Nanobody variants against a bacterial Activator of Hsp90 ATPase homologue

The target is a bacterial Activator of Hsp90 ATPase homologue 1/2-like C-terminal domain-containing protein.

Target sequence: MNDKLDLVLERVVDVSPELIFKAWTDAKGIKNWFCPSPWSVCECRIDLRPGGEFFTKMKSPDGEEFPNSGCYLEIVPNRKIVWTDCLDSDFRPRENGFFTAKLELTPEGSGTRYRATALHKDEQTRQKHAEMGFETGWGIVLDQMLAYIKSNY

Starting nanobody, numbered sequentially along the chain: QVQLQESGGGLVQPGGSLRLSCAASGFRFSGYAMSWVRQAPGEGREWVSGINTISGSTDYADSVKGRFTIARDNVKNTLYLLMDSLKSDDTAVYYCAKGFFYFNSSDLAEFTSWGQGTQVTVSS

Folding the sequences together gives this model.
Amino acid sequence: MNDKLDLVLERVVDVSPELIFKAWTDAKGIKNWFCPSPWSVCECRIDLRPGGEFFTKMKSPDGEEFPNSGCYLEIVPNRKIVWTDCLDSDFRPRENGFFTAKLELTPEGSGTRYRATALHKDEQTRQKHAEMGFETGWGIVLDQMLAYIKSNY
Amino acid sequence: QVQLQESGGGLVQPGGSLRLSCAASGFRFSGYAMSWVRQAPGEGREWVSGINTISGSTDYADSVKGRFTIARDNVKNTLYLLMDSLKSDDTAVYYCAKGFFYFNSSDLAEFTSWGQGTQVTVSS
Repeated sequence: MNDKLDLVLERVVDVSPELIFKAWTDAKGIKNWFCPSPWSVCECRIDLRPGGEFFTKMKSPDGEEFPNSGCYLEIVPNRKIVWTDCLDSDFRPRENGFFTAKLELTPEGSGTRYRATALHKDEQTRQKHAEMGFETGWGIVLDQMLAYIKSNY
Repeated sequence: QVQLQESGGGLVQPGGSLRLSCAASGFRFSGYAMSWVRQAPGEGREWVSGINTISGSTDYADSVKGRFTIARDNVKNTLYLLMDSLKSDDTAVYYCAKGFFYFNSSDLAEFTSWGQGTQVTVSS
């Protein structure tokens, strides 16, 4: 971890790594938890491979749409997902990007040590993300995901 | 239709305090980051403070840190700016501004709607 460039949310949760990985890779399911309510995801495309597309389109409470294109970098089934908004699919450079995300799922008893890390290009971008409310926002999203898993399993 | 109506401005002595309010309607207030922006006479607009929706996290321009406090009431759909230790340099029209997204931004281009403004004058 680089304290000057990285932001981390880490929690021990009572859901298995397999169920969390499934939730993060199910394009239909992801629409139900991926962004903080009352915002939603109205479209998601997942091509789960290194270089594959991770596309989400967020929708405001008043119907405005915000597409977000990303590229998977590393996939370890049930253990690790890394993606970035700095690349389009097949690793094609984008003009602008905000962060690379690393999700690490470590079995802990019957549950998971859930570690989500956002990696930023510089201290200014990290600070902007922290001031936007990274920890609370990604925490709310985690809670929404856990509720979704429990309601659909 | 988005509407933002500021109030609470006025004339105040240096060192004094004011509380600004911004009544919001026509959109789901709780879903968007909100900001205060000011414009001093003869100058461009300057972002003063913002508050996001997710954590209630706040941010401030360096010129007002420690003196101003932004707050929101999502039940009353009202944005507030508590201004303490006012200085003559704080004299400006203060605008309430709606962001386009749920997180805060100091980039003026990211605001989609603006209020009419309320005048704050700090003078002895």

Every structure and every change in binding we discuss is a computer prediction, not a laboratory measurement.

Trial 1. We change the nanobody's glycine 31 to leucine, in CDR1, and predicted affinity decreases. In the parent, meaning the best design so far, the backbone of Gly31 hydrogen-bonds to the target's Trp39. With leucine, the nanobody has no reliable modelled position, perhaps because a side chain obstructs that close approach. We keep glycine.

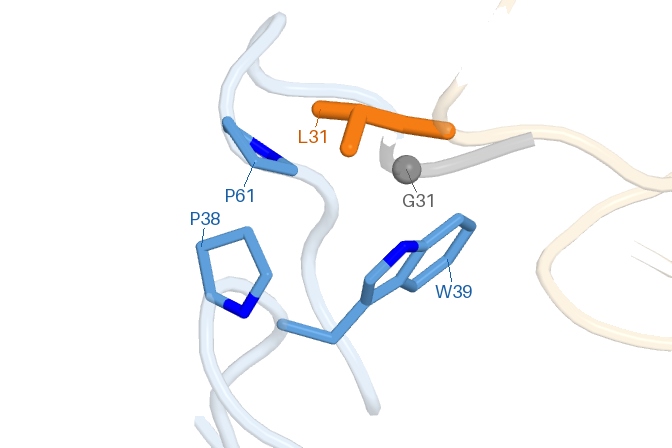
Glycine 31 to leucine, with the old residue gray, the new one orange and the target's Pro38, Trp39 and Pro61 blue. Each close-up shows one of several predicted models, with close polar atoms joined by dashes; the discussion ignores those that don't recur across predictions.

Trial 2. Phenylalanine 27 to glycine in CDR1, together with isoleucine 54 to leucine in CDR2, lowers predicted affinity. The parent's Phe27 only grazes the target's Asp62, while Ile54 rests against the target's Pro36. The variant cannot be placed with confidence. Glycine may loosen its loop, or leucine's different branching may fit less well; we cannot separate the two, and neither is kept.

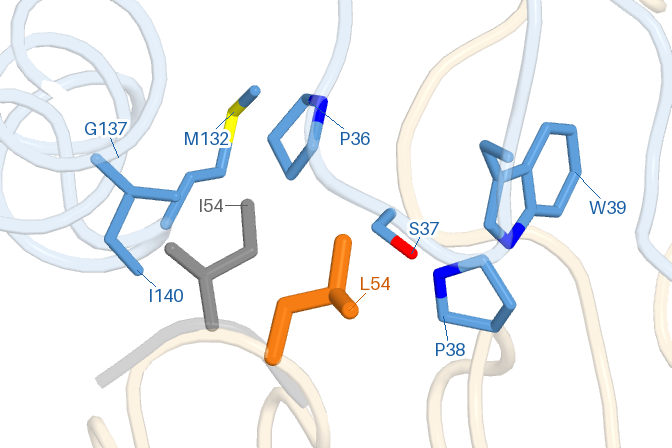
Isoleucine 54 to leucine, overlaid on the parent's pose, with target residues including Pro36, Trp39 and Ile140.

Trial 3. With phenylalanine 100 to proline, in CDR3, predicted affinity stays about the same. Phe100 lies against the target's Phe66, so the result suggests that this aromatic pairing adds little. The variant's placement is too uncertain to tell us what proline touches, and the parent stands.

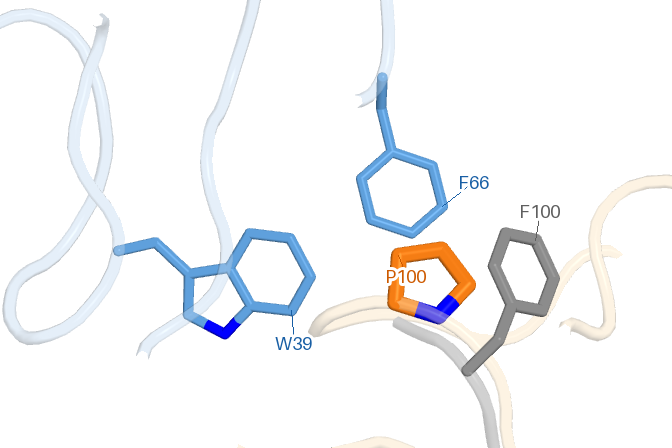
Phenylalanine 100 to proline, beside the target's Trp39 and Phe66.

Trial 4. Changing glycine 31 to tryptophan decreases predicted affinity. Where glycine offers a backbone hydrogen bond to the target's Trp39, we now have no dependable picture of the complex. A bulky indole plausibly finds no room so near the target, and glycine stays.

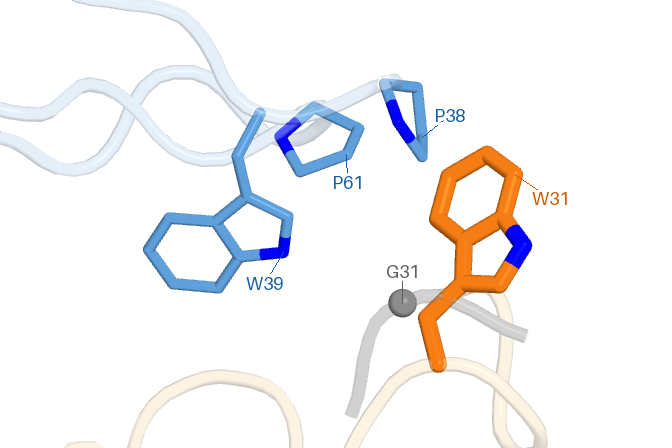
Glycine 31 to tryptophan, with the target's Pro38, Trp39 and Pro61.

Trial 5. Next is serine 57 to tyrosine, in CDR2, and predicted affinity falls. Ser57 has no consistent contact with the target, and the variant has no trustworthy pose, so the contacts do not explain this result. We retain serine.

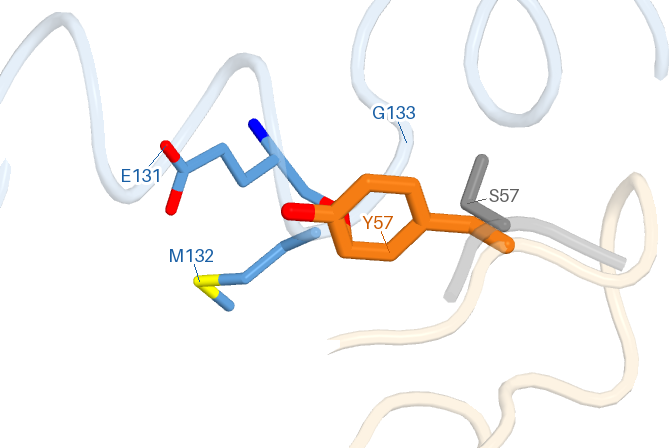
Serine 57 to tyrosine, with the target's Glu131, Met132 and Gly133.

Trial 6. We pair phenylalanine 27 to aspartate with tyrosine 32 to histidine, both in CDR1, and predicted affinity decreases. The parent's Tyr32 nestles against the target's Trp39, Ser60, Pro61 and Asp62, hydrogen-bonding to Ser60 and Asp62. The variant's contacts are unresolved. Histidine may be too short to make those bonds, or the new aspartate may repel the target's Asp62. Either could be responsible, and both are dropped.

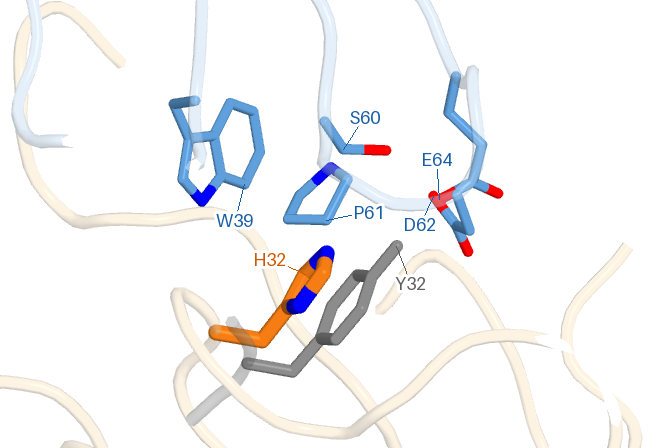
Tyrosine 32 to histidine, with the target's Trp39, Ser60, Pro61 and Asp62.

Trial 7. Tyrosine 102 to proline, in CDR3, brings a decrease in predicted affinity. Tyr102 presses against the target's Pro36 and Trp39, whose rings make natural partners for an aromatic side chain. Proline gives no convincing pose, possibly because it removes that broad surface and also constrains the backbone. The parent is unchanged.

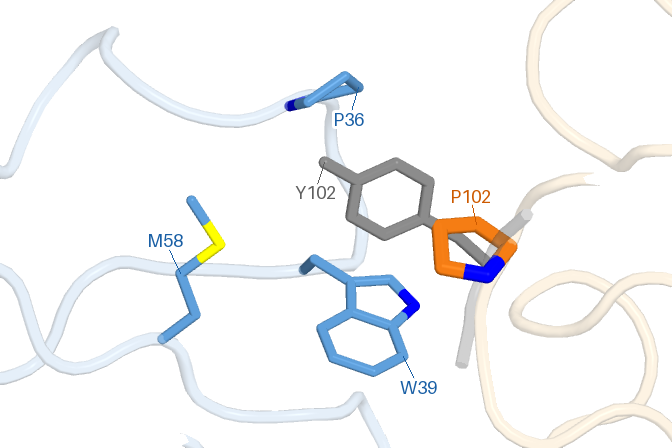
Tyrosine 102 to proline, beside the target's Pro36, Trp39 and Met58.

Trial 8. When we change tyrosine 102 to arginine, predicted affinity goes down, and the binding arrangement is again uncertain. Arginine lacks proline's backbone restriction, so the simplest reading of both trials is that the target's Pro36 and Trp39 prefer an uncharged aromatic neighbour. Tyrosine remains.

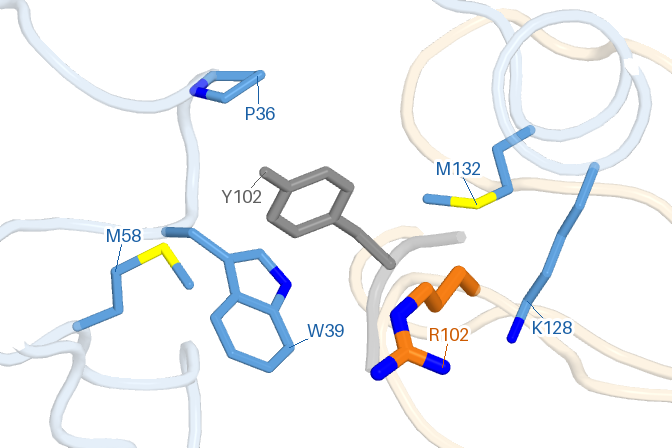
Tyrosine 102 to arginine, overlaid on the parent's pose, with the target's Pro36, Trp39, Met58, Lys128 and Met132.

Trial 9. Glycine 31 to tyrosine reduces predicted affinity. No clear pose emerges to show whether the backbone bond to the target's Trp39 survives. Aliphatic and aromatic replacements fare alike here, which points to size as the likely problem. We stay with glycine.

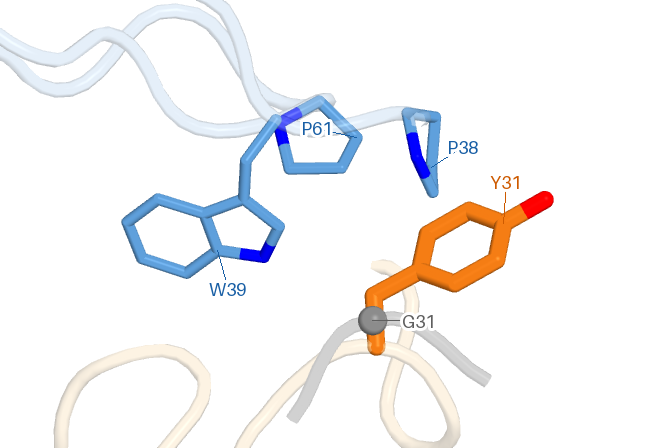
Glycine 31 to tyrosine, near the target's Pro38, Trp39 and Pro61.

Trial 10. We substitute at a single site, tyrosine 32 to isoleucine, and predicted affinity decreases. Isoleucine has neither a flat ring to lay against the target's Trp39 and Pro61 nor a hydroxyl for its Ser60 and Asp62. The variant cannot be positioned reliably, but hydrophobicity alone seems insufficient here. We keep tyrosine.

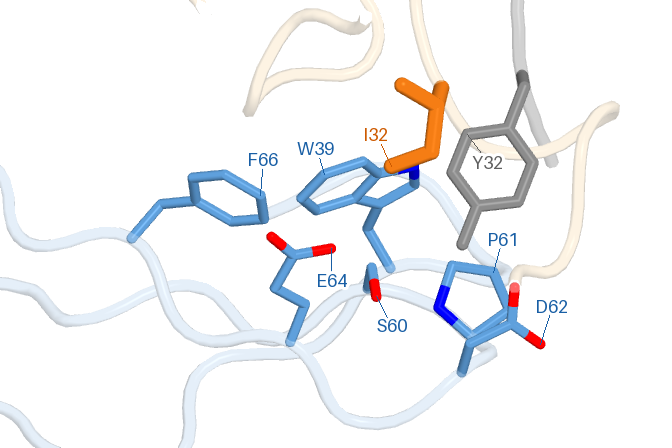
Tyrosine 32 to isoleucine, with the target's Trp39, Ser60, Pro61 and Asp62.

Trial 11. With serine 106 to arginine, in CDR3, predicted affinity increases greatly. Serine makes no lasting contact, whereas Arg106 lies against the target's helical Glu131 and forms a salt bridge with it. A long, positively charged side chain probably succeeds by reaching an acid that serine cannot. The nanobody also shifts on the target, and its Ile54 leaves the target's Pro36, so the gain may involve more than the salt bridge. This variant becomes the parent.

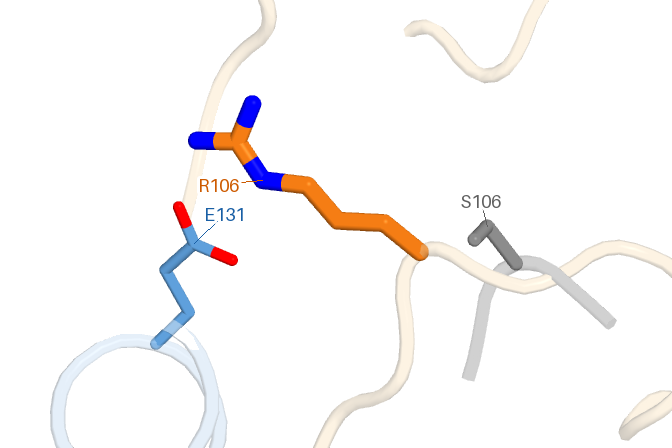
Serine 106 to arginine, with the target's Glu131.

Trial 12. Phenylalanine 27 to methionine lowers predicted affinity relative to this new parent. Phenylalanine brushes the target's Asp62, and methionine holds no regular contact, but other residues change partners. The nanobody's Arg28 loses its backbone hydrogen bond to Asp62, while its Lys98 gains a salt bridge to that same aspartate. Its Ile54 trades the target's Thr136 and Ile140 for Pro36 and Pro38. Phe27 may therefore help shape CDR1, an idea consistent with both earlier trials that replace it. We keep phenylalanine.

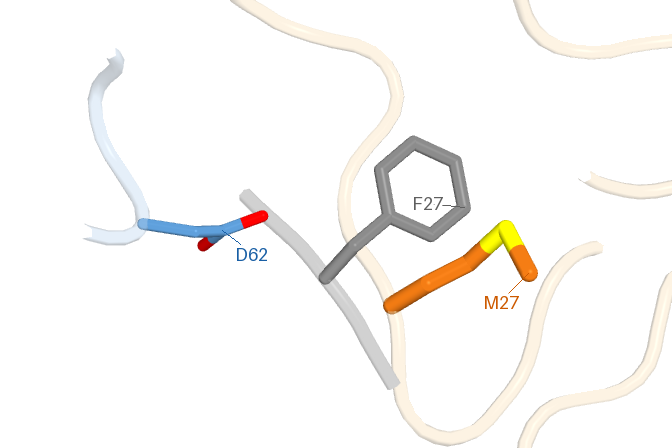
Phenylalanine 27 to methionine, with the target's Asp62.

Trial 13. We return to glycine 31 to leucine, now with Arg106 present, and predicted affinity decreases sharply. The parent still has the backbone hydrogen bond to the target's Trp39, while the variant has no credible placement. The added salt bridge apparently cannot compensate for bulk at this position, and glycine is retained.

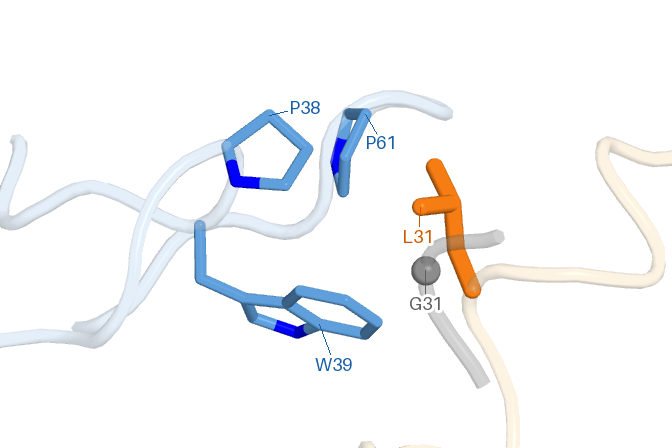
Glycine 31 to leucine, beside the target's Pro38, Trp39 and Pro61.

Trial 14. Changing arginine 28 to threonine, in CDR1, raises predicted affinity. Like arginine, threonine sits against the target's Pro61 and makes a backbone hydrogen bond to Asp62, but it adds a further hydrogen bond to that aspartate. A short side chain with a well-placed hydroxyl seems to suit this loop better than a long, flexible cation, despite the nearby negative charge. Thr28 is carried forward.

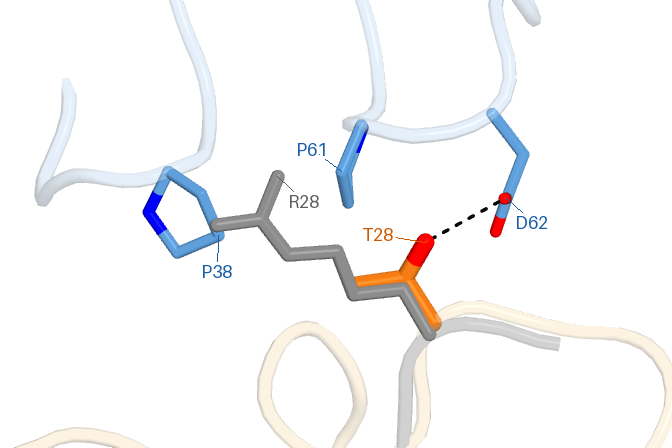
Arginine 28 to threonine, with the target's Pro38, Pro61 and Asp62.

Trial 15. We combine asparagine 52 to serine in CDR2 with phenylalanine 100 to proline in CDR3, and predicted affinity increases. In this parent, Asn52 only skims the target's Met132 and Gly133, and serine makes no persistent contact. Position 100 lightly touches the target's Trp39 and Phe66 with either side chain. Elsewhere, the nanobody's Tyr32 stops packing against the target's Ser60. These contacts do not account for the gain. Proline alone is neutral in trial 3, but on a different parent, so we cannot credit either substitution separately. Both are kept.

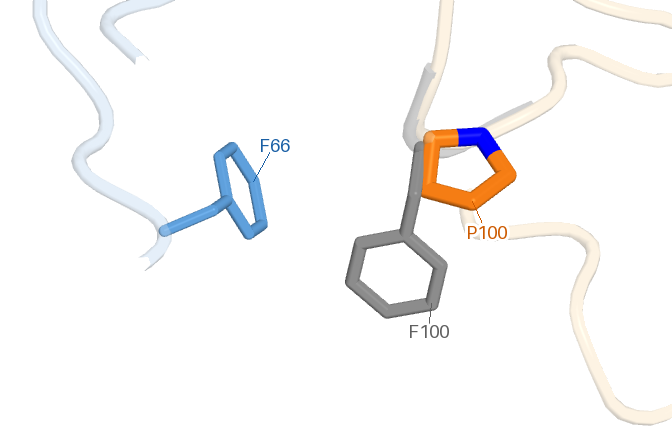
Phenylalanine 100 to proline, with the target's Phe66.

The best design overall carries arginine 28 to threonine, asparagine 52 to serine, phenylalanine 100 to proline and serine 106 to arginine. Its predicted affinity is far higher than that of the starting nanobody, and its interface is modelled with confidence.

Its sequence is: QVQLQESGGGLVQPGGSLRLSCAASGFTFSGYAMSWVRQAPGEGREWVSGISTISGSTDYADSVKGRFTIARDNVKNTLYLLMDSLKSDDTAVYYCAKGPFYFNSRDLAEFTSWGQGTQVTVSS

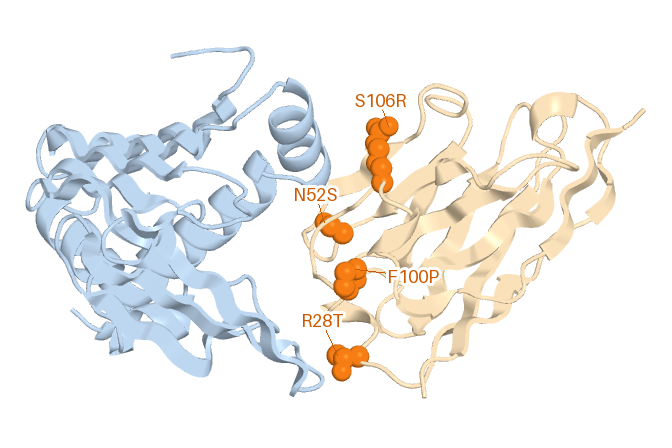
The whole final complex, with the target pale blue, the nanobody pale orange and the side chains that differ from the start as orange spheres.

So what does this target want from a binder? Around its Trp39 and the loop holding Pro61 and Asp62, the predictions favor a close-fitting CDR1. That means glycine at position 31 for the backbone hydrogen bond, tyrosine at 32 for both ring packing and hydrogen bonding, and threonine at 28 as a short polar partner for Asp62. In CDR3, they favor tyrosine at 102 against the target's Pro36 and Trp39.

On the target's helical side, the predictions favor a long, positive side chain at nanobody position 106, where arginine pairs with Glu131 and gives the largest computed gain. The final model also places the nanobody's Glu110 in a salt bridge with the target's Lys128, its Phe103 and Asn104 against Met132, its Phe101 against Trp39 and Phe66, and its Ile54 against Pro36, Thr136 and Ile140. No trial tests those residues individually.

The predictions argue against bulk at nanobody position 31, isoleucine at 32, proline or arginine at 102, and tyrosine at 57. They also favor keeping Phe27, even though it hardly meets the target, and taking Ser52 and Pro100 as a pair.